Minibinder substitutions against an alphaproteobacterial thioesterase domain

This site posed a mixed chemical problem: an exposed strand edge offered backbone hydrogen bonds, while the aromatic and aliphatic side chains beside it lay among charged ones that are costly to bury unpaired. The target was a thioesterase domain-containing protein from Alphaproteobacteria, and a 66-residue minibinder met it with a helix, a strand and loops.

Target sequence: MKLGEFTLPISISFGHCDPAAIVFYPNYFRWFDRCFHTFLAERAGGHKAICAQLGAKGIGLIDVKANFPSPAVEGDEMSLVLSIEKWSDKTLTLGYEGKVGDRVVVSGSEIRGLFIQKDGRMRAGEMAPLRALLDPLP

Starting binder sequence: SAEEALQRFLAAAQAELFELAQEQLAQVAEPGDLAPEEVRLVASMEEKGGLVNLYMSIELSDEFDN

A model of the two together, with the target as the first chain:
Amino acid sequence: MKLGEFTLPISISFGHCDPAAIVFYPNYFRWFDRCFHTFLAERAGGHKAICAQLGAKGIGLIDVKANFPSPAVEGDEMSLVLSIEKWSDKTLTLGYEGKVGDRVVVSGSEIRGLFIQKDGRMRAGEMAPLRALLDPLP
Amino acid sequence: SAEEALQRFLAAAQAELFELAQEQLAQVAEPGDLAPEEVRLVASMEEKGGLVNLYMSIELSDEFDN
């Protein structure tokens, strides 16, 4: 198991699909978010506990984007792979690839920040303490 | 018609993206934690050459450089 990579299996149901019988595209962003939160739970005690440790309101979304090379349908089993792509001083970049078998159905990325309320203002926190929890170096 | 069905889809997808942006903001802020000018929600969907691209952001002034 790689420390900076995580896989979430997702069973695609009828309710995930639009009237064209393919996955309604915004649902992929919900799955990215679920994958990230599951990753946090598996590696570092979950979003709430991490935020309490770091004095943060949340590890929140700044940007997300995706494209959809092929459709997924009801009954498909998607493997959604999260990868840590980049740590900067104040942001974390995550990559996502979803596959049904060998077929890529979604490719995307997220940029997340550490939201800290200080002096009545929302501020960006430093990533180093979060990195130590999620992607520790020897 | 096919065109009318596509337009309803695009409108539904756009509305859902804005709802998702609000849900993501709620993970990090309670109502009143941010002044309206401190945050901008952006959501878009477009089709180019048969490929759909989605984008969503929560813009908070200069706090998240890089």

Every structure and binding outcome described here was predicted by computation, not measured.

Trial 1. With Glu30→Phe and Tyr55→Phe, the binder's predicted grip loosened greatly relative to the start. Binder Tyr55 had hydrogen-bonded to target Asp63, which phenylalanine cannot do, while binder Glu30 had only grazed target Lys57. The variant could not be placed reliably, so the cause remained uncertain.

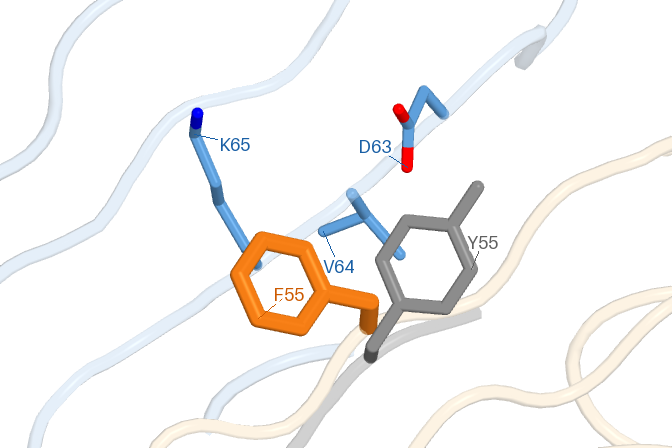
Tyr55→Phe near target Asp63, Val64 and Lys65, with the old side chain gray, the new one orange and target residues blue. These views use one predicted model apiece and draw its polar contacts as dashes; the description keeps to bonds found in a majority of the models.

Trial 2. Met56→Leu and Glu63→Ala left the modelled complex about as stable as before. Binder Leu56 kept the backbone pairing with target Val64 but lost target Phe29, which binder Leu20 picked up. Binder Ala63 gave up the salt bridge to target Arg123, suggesting that this pair was dispensable.

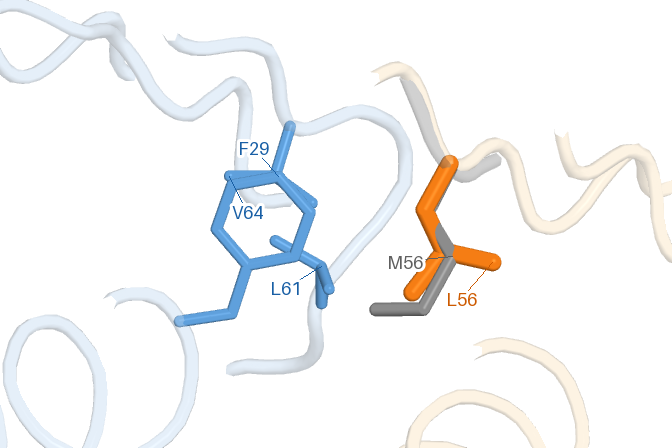
Met56→Leu with target Phe29, Leu61 and Val64.

Trial 3. Carrying Asn53→Met and Leu54→Phe in its strand, the binder was predicted to bind worse than the best design so far. Its Met53 lay against target Asn67, but its Phe54 lost target Tyr25 and its Met56 lost target Phe29. The larger ring may have fitted poorly among these aromatics, though neither substitution was tested alone.

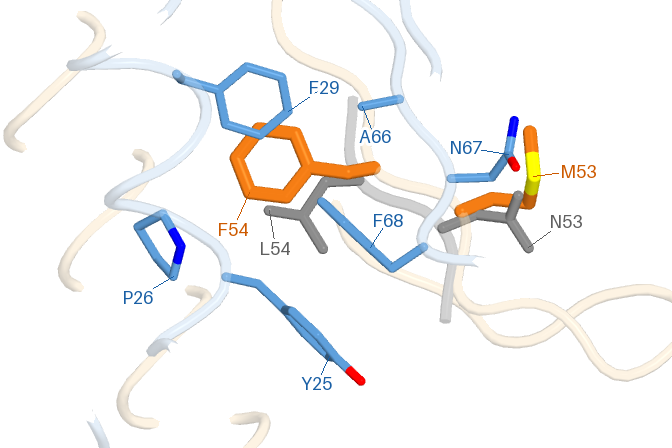
Leu54→Phe and Asn53→Met with target Tyr25, Phe29, Asn67 and Phe68.

Trial 4. With Asn53→Leu and Glu63→Ser, the computed interface was likely equal to that of the best design so far. Binder Leu53 rested on target Asn67, while binder Ser63 surrendered the bonds to target Arg123 and Ala124. Again the loop glutamate seemed expendable, perhaps because water competes for exposed charges.

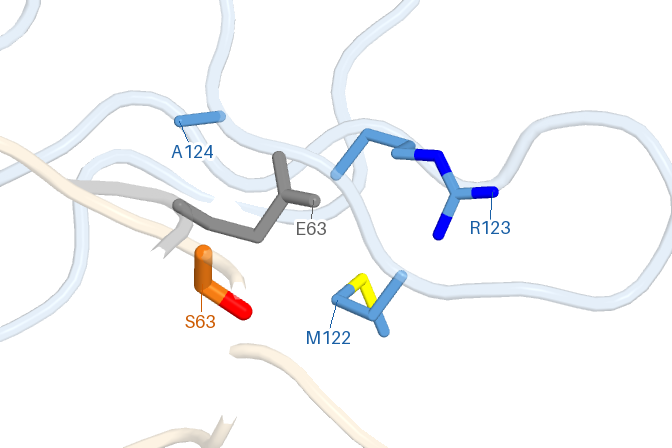
Glu63→Ser with target Met122, Arg123 and Ala124.

Trial 5. Introduced together, Gln24→Arg and Ser57→Ala severely compromised predicted affinity. On the binder's helix, Gln24 had hydrogen-bonded to target Asp33 and touched target Leu61; on its strand, Ser57 had touched target Asp63. No dependable bound arrangement emerged, so there were no new contacts to explain the loss.

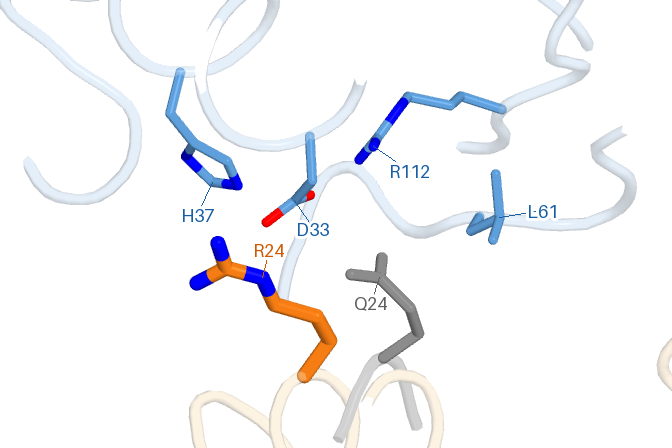
Gln24→Arg, laid onto the earlier design's pose, with target Asp33, His37, Leu61 and Arg112.

Trial 6. The modelled grip of the Asp33→His and Glu63→Trp variant loosened. Both binder loop positions traded salt bridges, to target Lys57 and Arg123 respectively, for broader packing, although binder Glu30 took over the lysine. Since small neutral residues had been tolerated at binder position 63, the tryptophan's bulk or the lost aspartate seemed the likelier cause.

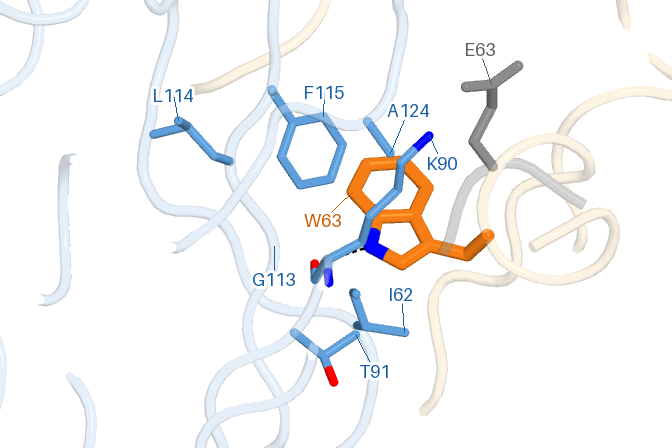
Glu63→Trp with target Ile62, Phe115 and Ala124.

Trial 7. Phe9→Val and Phe64→Ile left the predicted stability of the complex essentially unchanged. Binder position 9 only brushed the target either way. Binder Phe64 had nestled among target residues including Ile62, Leu114 and Phe115, whereas isoleucine merely grazed target Arg123. The contacts did not explain why losing that packing cost so little.

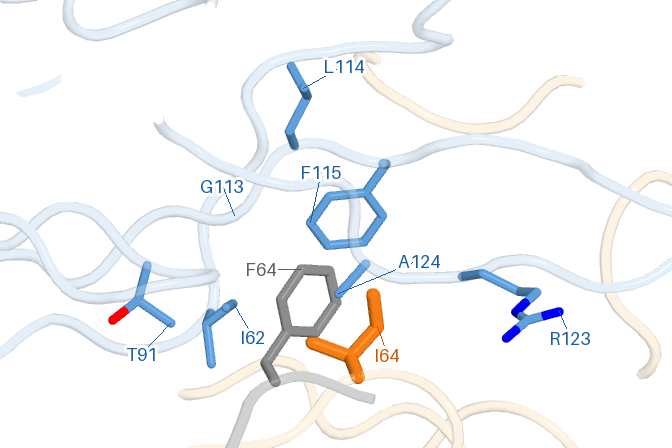
Phe64→Ile with target Ile62, Leu114, Phe115 and Arg123.

Trial 8. Carrying Tyr55→His and Asp65→Phe, the binder was predicted to bind far better, and both substitutions were carried forward. Binder His55 kept the hydrogen bond to target Asp63 and leaned on target Lys65. Binder Phe65, replacing a nearly idle loop aspartate, covered target Ile62 and Ala124 and made a backbone hydrogen bond to target Lys90. Burying that nonpolar patch plausibly helped, although the two contributions were not separated.

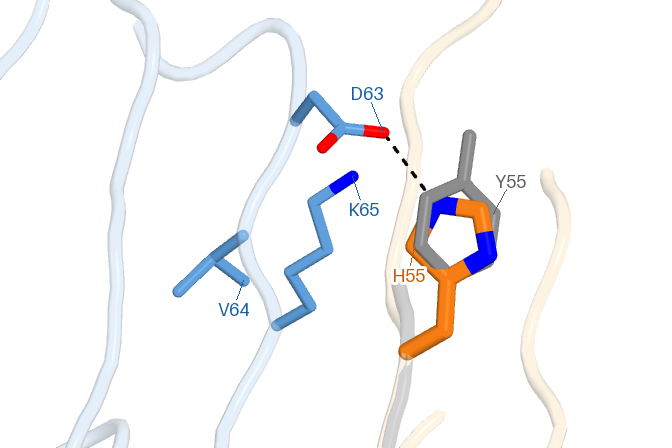
Tyr55→His with target Asp63, Val64 and Lys65.

Trial 9. For Ala13→Phe and Gln24→Arg, the computed interface likely matched that of the new best design so far. Binder Phe13 added contact with target Tyr25. Binder Arg24 formed a salt bridge with target Asp33 but approached target Arg112, so attraction and repulsion may have cancelled. Arginine was thus tolerable here, in a different setting from trial 5.

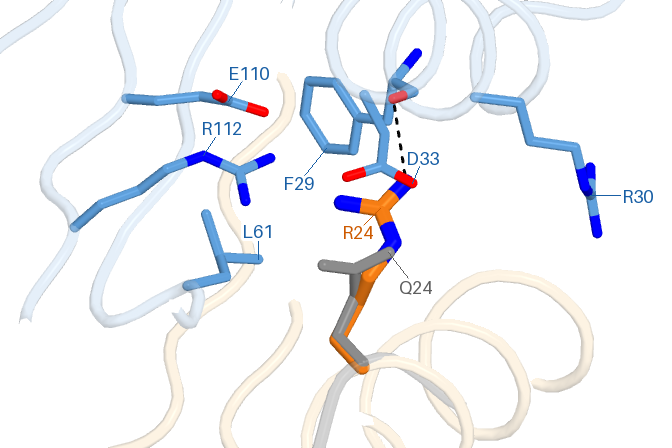
Gln24→Arg with target Phe29, Asp33, Leu61 and Arg112.

Trial 10. Introduced into the binder, Gln24→Tyr and Glu63→Ser conserved predicted affinity. Binder Tyr24 lay against target Asp33 and Leu61 without glutamine's hydrogen bond. Binder Ser63 lost salt bridges to target Arg121 and Arg123 but kept a backbone hydrogen bond to the latter. Neither original side chain appeared essential.

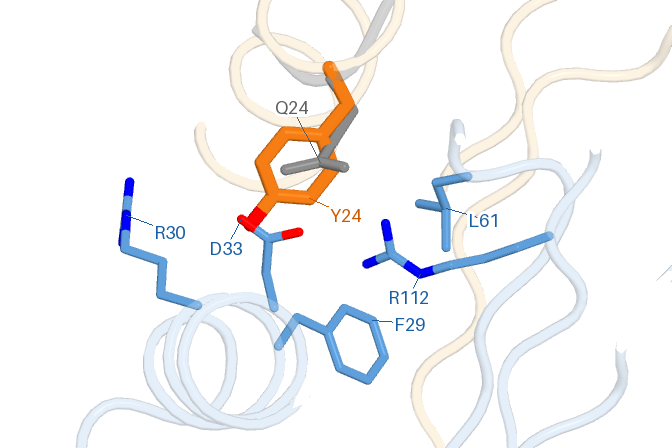
Gln24→Tyr with target Asp33, Leu61 and Arg112.

Trial 11. With Val52→Lys and Phe65→Asp, the predicted grip loosened sharply. Binder Val52 had touched target Tyr25 and Phe68, whereas lysine retained only the tyrosine. The restored binder Asp65 made no lasting contact, releasing target Ile62 and Ala124. Both substitutions put charge where nonpolar packing had been, and either could have caused the loss.

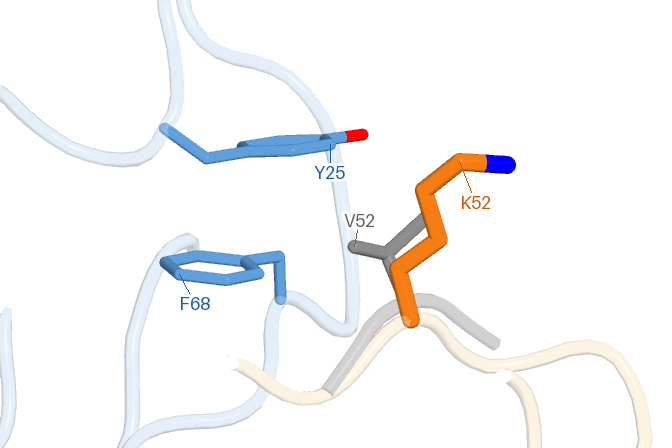
Val52→Lys with target Tyr25 and Phe68.

Trial 12. Val28→Ser and Phe64→Pro strongly destabilized the modelled complex. On the binder's helix, Ser28 kept target Phe115 but lost target Gly58. Binder Pro64 shed most of phenylalanine's packing and its backbone hydrogen bond with target Ala124. Because isoleucine had been tolerated there earlier, proline's constrained backbone and missing amide hydrogen were suspects, as was serine's polarity.

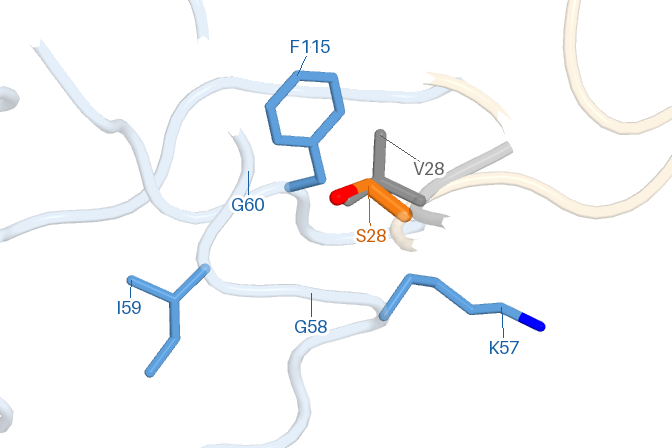
Val28→Ser with target Gly58 and Phe115.

Trial 13. Carrying Gln24→Gly and Leu54→His, the binder was expected to bind far worse than the best design so far. Its Gly24 let go of target Asp33 and Leu61. Its His54 hydrogen-bonded to target Tyr25 but lost target Pro26 and Phe29, and binder Val52 lost its aromatic partners. A polar ring probably suited this patch poorly, and glycine may also have weakened the helix.

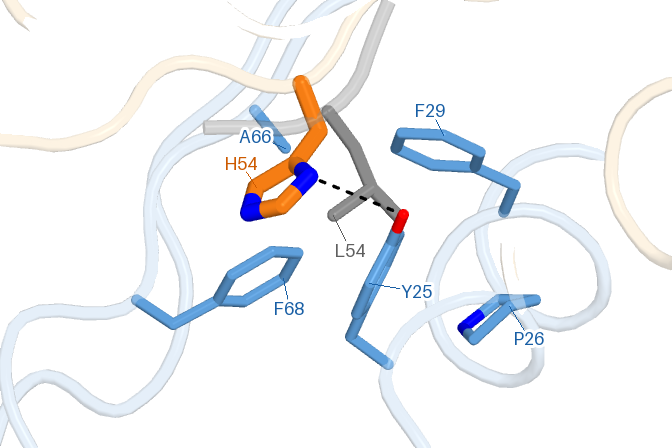
Leu54→His with target Tyr25, Pro26, Phe29 and Phe68.

Trial 14. With Glu16→Lys and Leu51→Phe, the predicted interface was likely no better or worse. Binder Lys16 still lay on target Phe24 and Pro26, but faced target Arg30 with a like charge instead of a salt bridge. Binder Glu23 paired with that arginine, possibly compensating. Binder Phe51 left target Asn67 and only skimmed target Pro69.

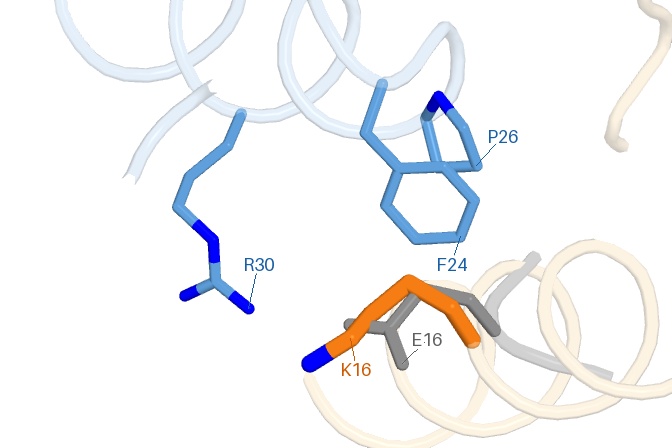
Glu16→Lys with target Phe24, Pro26 and Arg30.

Trial 15. Introduced into the binder's strand, Asn53→Ser and Met56→Leu conserved computed affinity. Serine, like asparagine, hardly reached target Ala66 and Asn67. Binder Leu56 preserved methionine's contacts with target Phe29 and Val64 and added target Leu61, so either hydrophobic side chain seemed adequate.

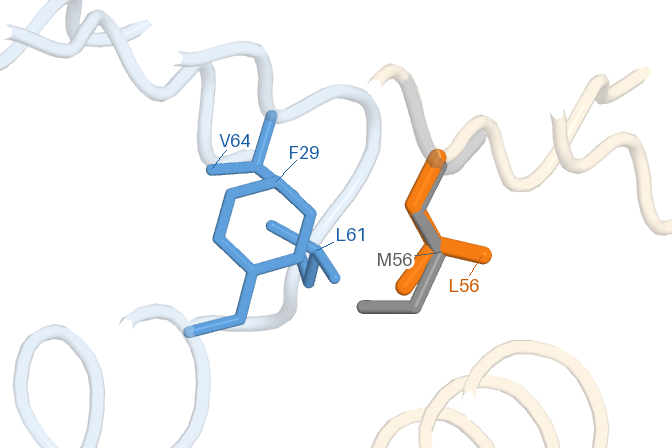
Met56→Leu with target Phe29, Leu61 and Val64.

Trial 16. The predicted grip of the Leu54→Ile and Ser57→Val variant neither tightened nor loosened. Binder Ile54 lost target Pro26 but held target Tyr25, Phe29 and Phe68, a set that neither phenylalanine nor histidine had preserved. Binder Val57 gave up a hydrogen bond to the backbone of target Ile62 without evident net cost.

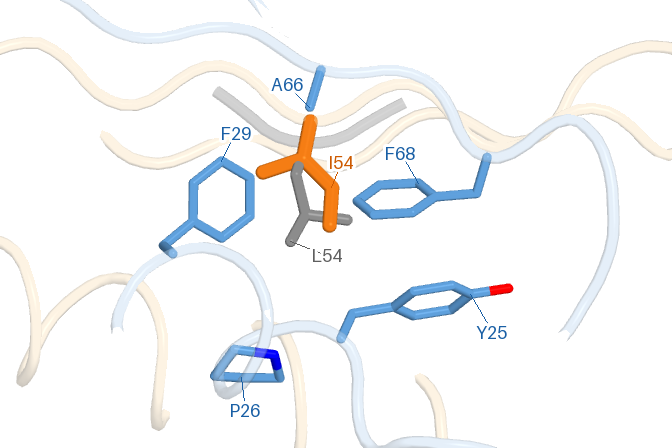
Leu54→Ile with target Tyr25, Pro26, Phe29 and Phe68.

Trial 17. Phe9→Arg and Asn53→Ser stabilized the modelled complex, and both were kept. On the binder's helix, Phe9 had by now rested against target Asp18, Phe24 and Tyr25; arginine instead formed a salt bridge with that aspartate and touched target Ala20. Binder Ser53 remained peripheral and had been part of a neutral pair in trial 15, so the new charge pair was the likelier source of the gain.

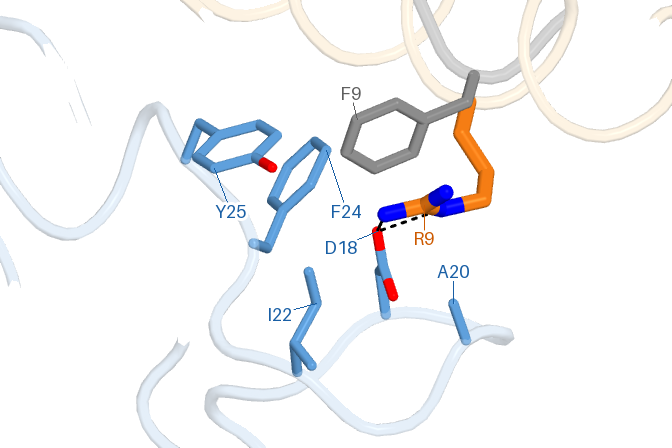
Phe9→Arg with target Asp18, Ala20, Phe24 and Tyr25.

The best design overall carried Phe9→Arg, Asn53→Ser, Tyr55→His and Asp65→Phe. It was predicted to bind far better than the start, with a confidently modelled interface.

Final binder sequence: SAEEALQRRLAAAQAELFELAQEQLAQVAEPGDLAPEEVRLVASMEEKGGLVSLHMSIELSDEFFN

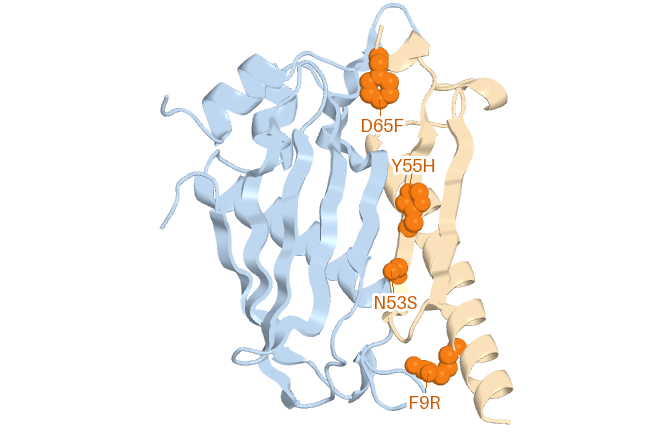
The final complex, with the target pale blue, the binder pale orange and side chains that differ from the start as orange spheres.

The predictions favored a binder strand paired through its backbone with target Ile62, Val64, Ala66 and Phe68, presenting moderately sized hydrophobic side chains to the target's aromatics: valine at binder position 52, leucine or isoleucine at 54, and methionine or leucine at 56. They also favored binder Phe65 over target Ile62 and Ala124, and binder Val28 against target Phe115. Around that core, the preferred polar partners were binder Arg9 for target Asp18, binder His55 for target Asp63, and binder Asp33 for target Lys57.

Binder positions 16, 24, 53 and 63 accepted some variety. Since substitutions came in pairs, individual blame remained an inference, but the predictions disfavored variants with charge at binder positions 52 and 65, rings at 54, tryptophan at 63, serine at 28, glycine at 24 or proline at 64.